# Design review: a nanobody against phosphoribosyl-AMP cyclohydrolase

Target, phosphoribosyl-AMP cyclohydrolase: MGEISLAAIAEYWSSLKPNENGLVPVITTDHSTKQVLMMAWMNEESFTKTLQTKNVTYYSRSRNKLWVKGEESGNTQRLKELRIDCDADTILIAVEQKGEACHTGNKTCFDGVLVWSEK

Starting nanobody (VHH): QVQLVESGGGVVQPGRSLRLSCAASGSISSIYLMGWYRQAPGKQRELVASIFVSSGYANYADSVKGRFTISRDNSKNTMYLQMNSLKPEDTAVYYCYAKTASSGGSRYVKYYKYWGQGTQVTVSS

The starting design sat against target helices carrying L6, E44, E45, T48 and K49, and a target loop carrying E20, N21 and G22. The binder's CDR2 faced the helical surface, its CDR1 and CDR3 met at target E44, and CDR3 also ran along the loop. Numbering is sequential along each chain and follows no antibody scheme. All structures and binding outcomes here were predicted by computer, not measured.

## 1. K99H

The first step put histidine in place of binder K99, a CDR3 lysine that formed a salt bridge with target E44. In the modelled complex, this was a strongly affinity-reducing change. The variant could not be placed reliably on the target. Histidine is shorter than lysine and mostly uncharged at neutral pH, so it probably could not maintain the ion pair. The starting sequence remained the working design.

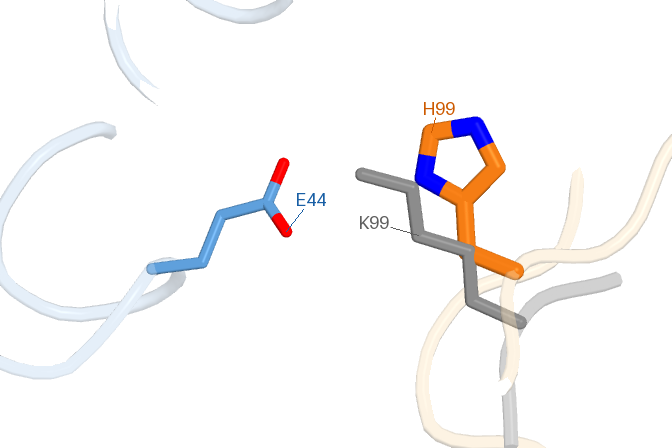
K99H beside target E44, with the old side chain in gray, the new one in orange and the target in blue. In every panel, a dashed line is a polar contact in that particular model; the text goes by what most predictions agree on, which may be fewer bonds.

## 2. S55N/N59Y

Two CDR2 residues changed together: S55, which hydrogen-bonded to target E45, and N59, which rested against target L6. Judged against the working design, the pair conferred greatly diminished predicted binding and was dropped. No dependable binding mode emerged. Both replacements are larger and may have crowded the helical surface, but their effects could not be separated.

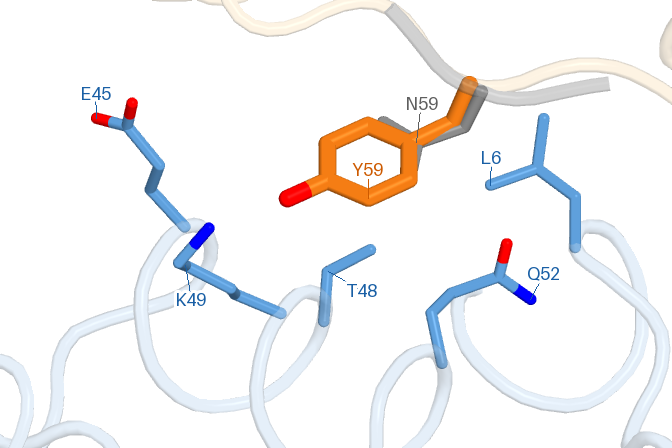
N59Y with target L6, E45, T48, K49 and Q52.

## 3. S55R

Binder S55, the hydrogen-bond partner of target E45, became arginine. What this did to computed binding was reduce it sharply, and serine stayed. The geometry of the complex was uncertain. Although arginine complements glutamate in charge, its long side chain may not fit where a small hydroxyl already reached the carboxylate.

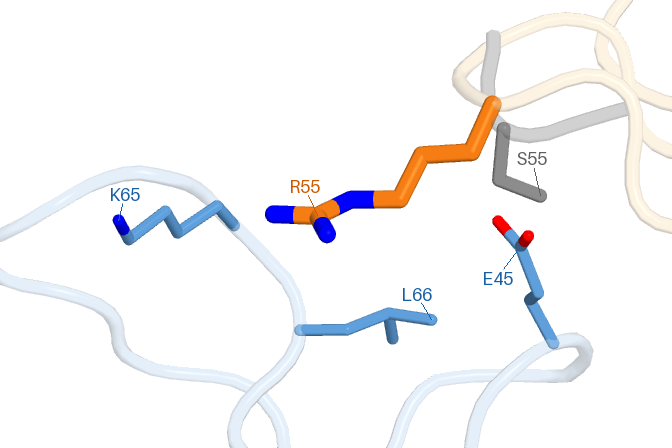
S55R with target E45, K65 and L66.

## 4. Y57D

Aspartate replaced Y57, a CDR2 tyrosine lying against target K49. The substitution was predicted to be strongly affinity-reducing and was not kept. It left no trustworthy contacts to inspect. A possible charge pair with K49 apparently could not substitute for a broad ring, which can cover the hydrocarbon part of a lysine.

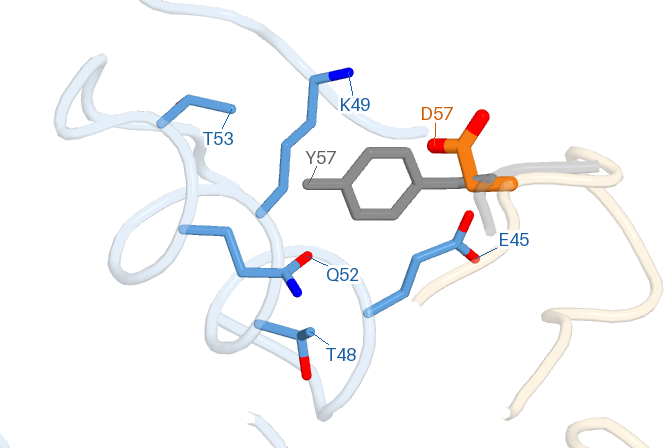
Y57D with target E45, T48, K49, Q52 and T53.

## 5. S50Y/F52R

This step altered binder S50, which grazed target L6, and binder F52, which lay across target E44, E45 and T48. Compared with the working design, it conferred much weaker modelled binding and was set aside. The variant found no convincing orientation. Losing the F52 ring was a plausible cause, despite the acidic neighbours available to arginine, though the tyrosine may also have contributed.

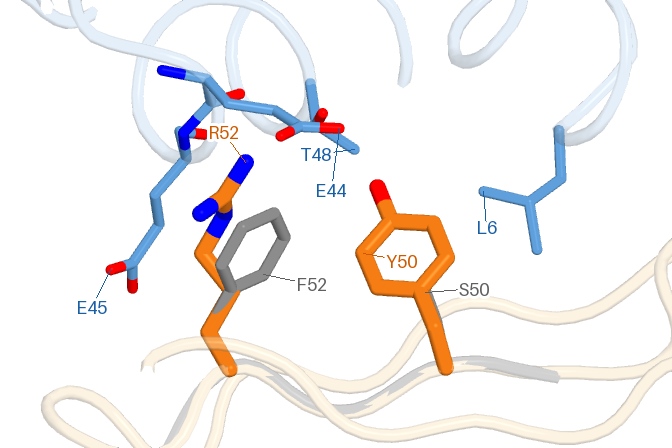
S50Y/F52R overlaid on the earlier pose, with target L6, E44, E45 and T48.

## 6. F52H/K99S

Histidine replaced the binder's F52 ring on the target helix, while serine replaced K99, the charge partner of target E44. The predicted effect was to reduce binding severely, so neither was retained. No reliable structure resulted. Serine cannot form the salt bridge, and altering both residues probably undermined the hold around E44.

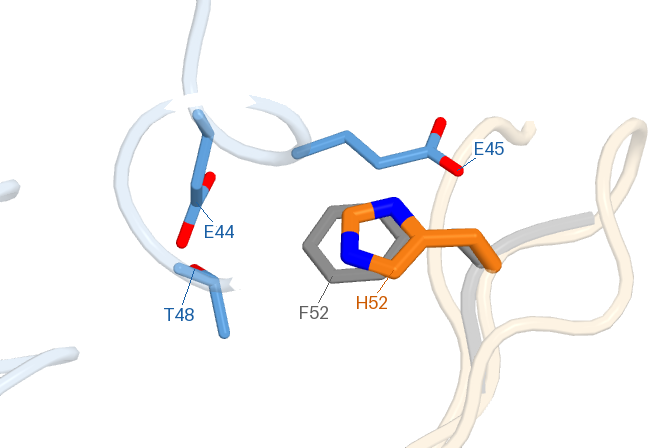
F52H from the double variant, overlaid on the earlier pose with target E44, E45 and T48.

## 7. F52H

Here binder F52 alone, which covered target E44, E45 and T48, became histidine. This was a strongly affinity-reducing change in the prediction, and phenylalanine stayed. Placement was doubtful even with binder K99 intact. A smaller, more polar ring was apparently insufficient, suggesting that the position depends on hydrophobic packing.

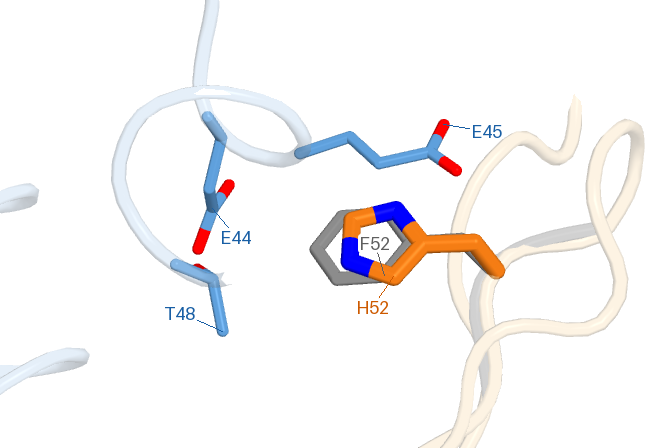
F52H alone, overlaid on the earlier pose with target E44, E45 and T48.

## 8. R107K

Lysine replaced CDR3 residue R107, which only brushed target E20. Against the working design, it conferred essentially no change in expected binding and was not adopted. The lysine made similarly glancing contact, consistent with a peripheral position that accepts either cation. Elsewhere, binder Y57 gained a hydrogen bond to target Q52 and binder N59 settled against the same residue, without evident benefit.

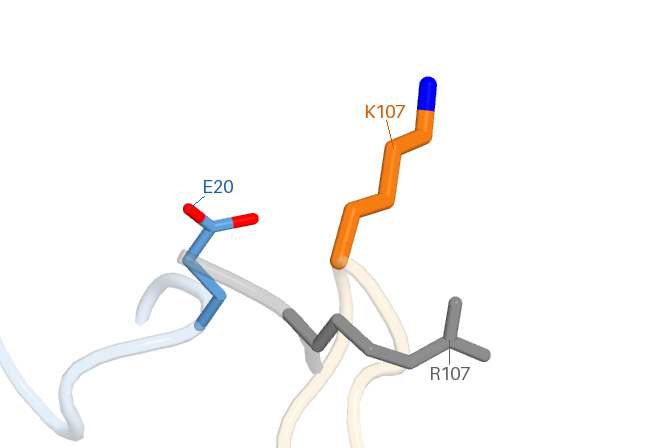
R107K with target E20.

## 9. V109K

Binder V109, in CDR3, lay against target E20 and N21 and shared a backbone hydrogen bond with E20. What lysine did to predicted binding here was essentially nothing, and valine remained. K109 still touched both target residues but lacked the backbone bond. Attraction to the acidic E20 may have offset that loss, although no salt bridge appeared.

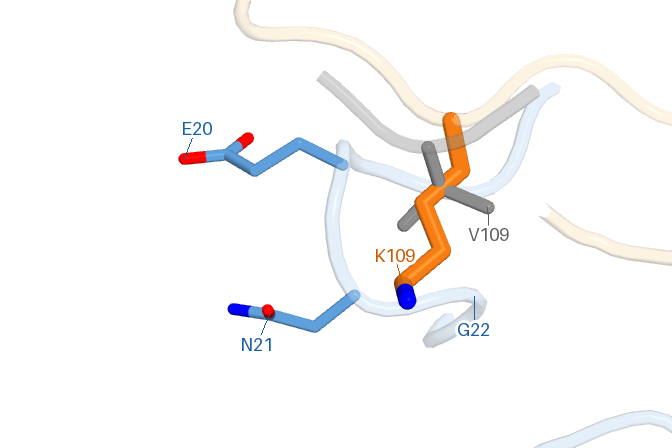
V109K with target E20, N21 and G22.

## 10. Y57H

Binder Y57, resting on target K49, became histidine. The change was computed to be affinity-reducing and was discarded. Its contacts could not be assigned with confidence. The penalty was milder than with aspartate, perhaps because histidine preserves part of the flat surface that tyrosine offered.

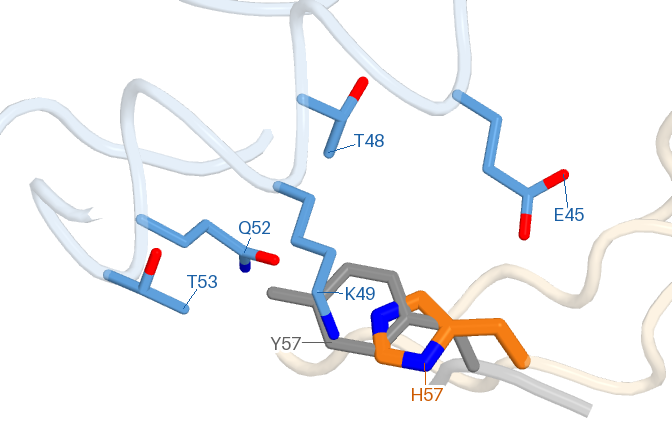
Y57H with target E45, T48, K49, Q52 and T53.

## 11. L33S/S55R

Serine replaced CDR1 residue L33, in marginal contact with target E44, and arginine replaced binder S55, hydrogen-bonded to target E45. Together they conferred far poorer predicted binding than the working design and were rejected. The arrangement of the complex was unresolved. S55R alone had already carried a large penalty, so this step revealed little about L33.

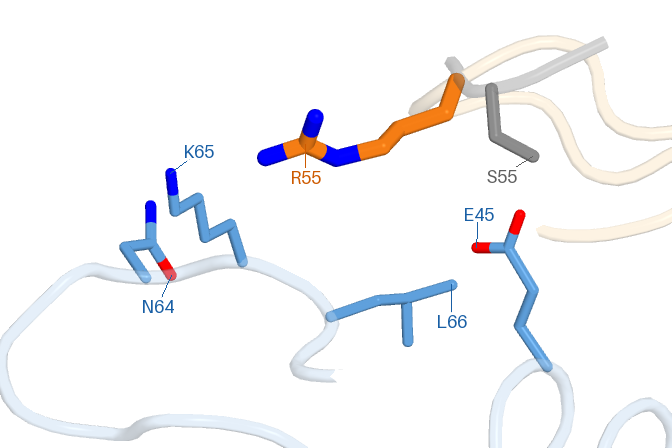
S55R with target E45, N64, K65 and L66.

## 12. Y57T/V109P

Threonine replaced binder Y57, next to target K49, and proline replaced binder V109, whose backbone bonded to target E20. The modelled effect was a steep fall in binding, and the working design stood. No credible docking emerged. Threonine removes the aromatic surface, while proline lacks an amide hydrogen and restricts the loop, so either could have been responsible.

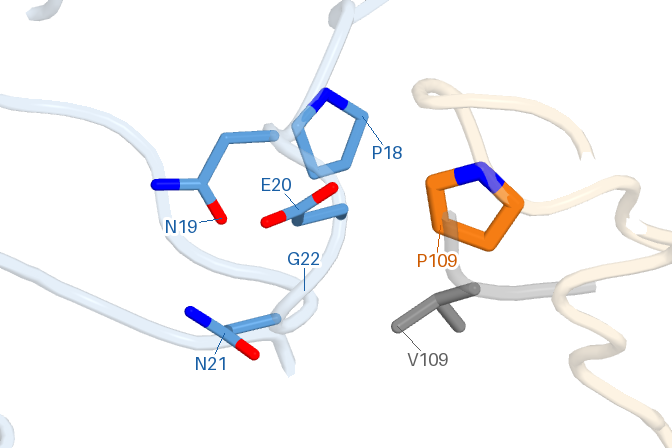
V109P with target P18, N19, E20, N21 and G22.

## 13. V109A

Alanine replaced binder V109, which touched target E20 and N21 and paired with the E20 backbone. In the predicted complex this was an affinity-enhancing change, and it entered the working design. A109 stayed against E20 but now made backbone hydrogen bonds with target P18 and N19. The small methyl group probably let CDR3 fit the target loop in a way that valine and lysine did not.

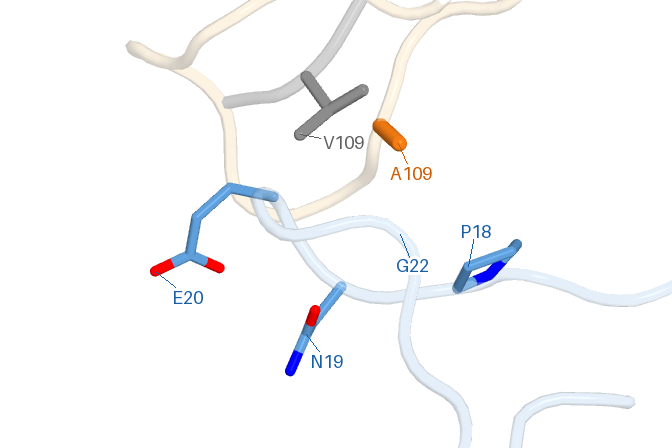
V109A with target P18, N19, E20 and G22, the earlier binder overlaid on the variant's pose.

## 14. I31V

On the V109A background, valine replaced CDR1 residue I31, which had no consistent contact with the target. It conferred no appreciable change in computed binding, and isoleucine was kept. V31 also lacked a stable partner, so the missing methyl group probably mattered little to the interface.

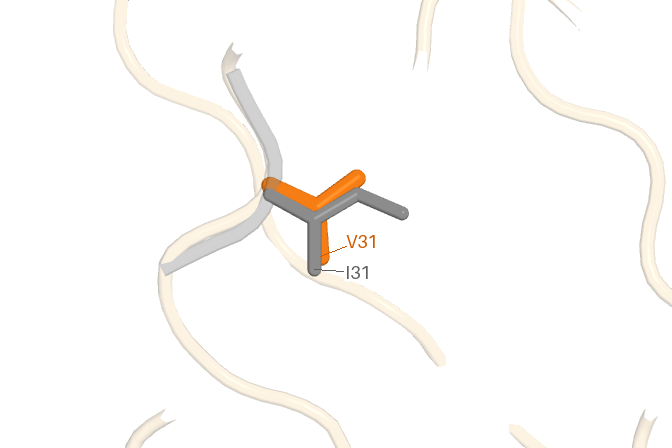
I31V, with no target residue near enough to be drawn.

## 15. S50F/Y111D

Phenylalanine replaced binder S50, which skimmed target L6, and aspartate replaced CDR3 residue Y111, which by then rested on target P18. What the pair did to predicted binding was improve it, and both were carried forward.

F50 packed against target L6 and T48, and the binder's framework residue L47 gained contact with target A7. D111 lay near target E44, a normally unfavorable meeting of negative charges. Better hydrophobic filling by F50 was therefore the likelier explanation, but neither substitution was tested alone. The similar S50Y in step 5 had been confounded by F52R.

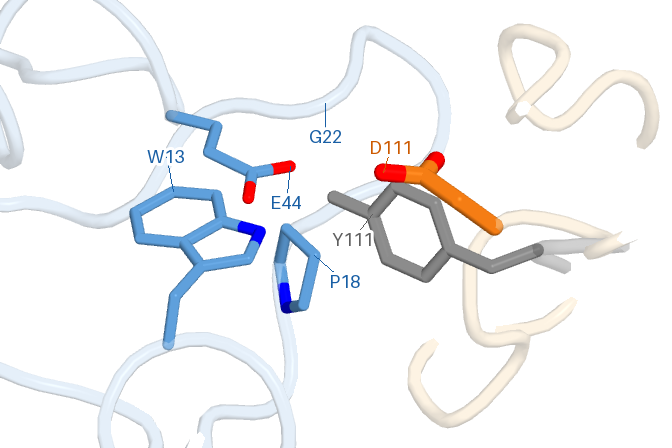
Y111D with target W13, P18, G22 and E44.

## 16. Y57W

Tryptophan replaced binder Y57, which now lay against target E45 and K49. The substitution was modelled as affinity-enhancing and joined the working design.

W57 spanned target E45, T48 and K49, while binder F50 gave up its contact with T48. Binder K99 gained packing against target E44, binder Y108 against target S15, and binder A109 against target W13. Binder D111 was no longer close to E44. A larger ring probably covered the helix better, consistent with the losses for histidine and aspartate, although the CDR3 adjustments may also have helped.

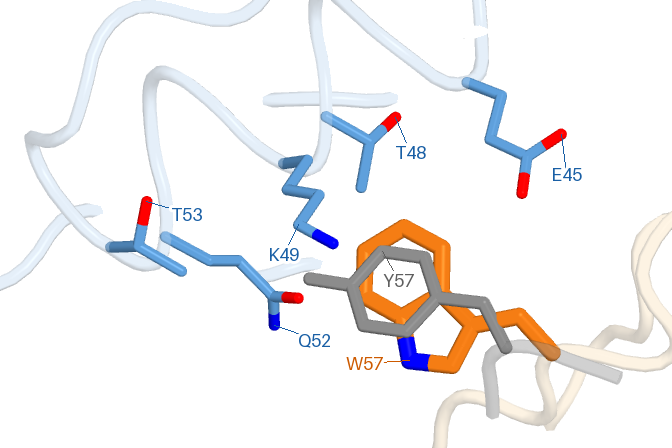
Y57W with target E45, T48, K49, Q52 and T53.

## The resulting design

The best design overall carried S50F/Y57W/V109A/Y111D. It was predicted to bind far better than the start, with moderate confidence in the modelled interface.

Final sequence: QVQLVESGGGVVQPGRSLRLSCAASGSISSIYLMGWYRQAPGKQRELVAFIFVSSGWANYADSVKGRFTISRDNSKNTMYLQMNSLKPEDTAVYYCYAKTASSGGSRYAKDYKYWGQGTQVTVSS

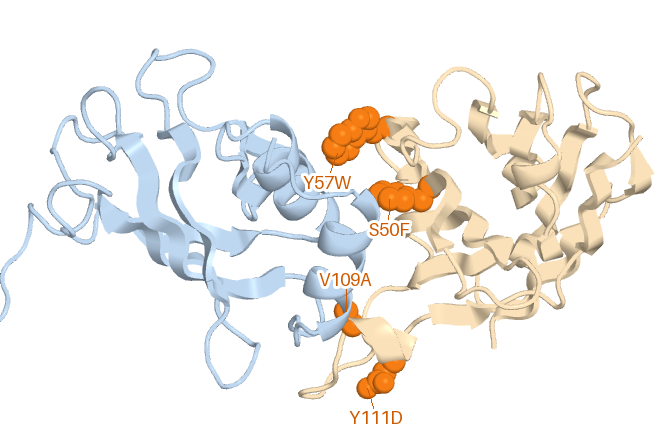
The whole final complex, with the target in pale blue, the binder in pale orange and side chains that differ from the start as orange spheres.

## What this target wants from a binder

Around target E44 and E45, the predictions favored well-placed polar partners beside aromatic packing. Binder K99 supplied the salt bridge to E44, Y32 a hydrogen bond to E44, and the small S55 a hydrogen bond to E45. Phenylalanine at binder position 52 and tryptophan at 57 covered the helix from target E44 to K49. Binder L47, F50 and N59 gathered around target L6, where added hydrophobic bulk appeared useful, though F50 was only tested with D111.

Along target W13 to P18, the predictions favored a close approach by CDR3, with alanine at binder position 109. In the final model, A109 paired its backbone with target L16, binder K110 did so with target S14, and binder Y108 lay against target S15 and K17. These partners shifted between designs, so the exact register was uncertain.

The predictions disfavored histidine at binder position 99, smaller polar residues at 52 or 57, and arginine at 55. Conservative substitutions at 31 and 107 offered nothing. Trading an existing ring or short hydrogen-bonding side chain for a nominally complementary charge consistently weakened predicted binding.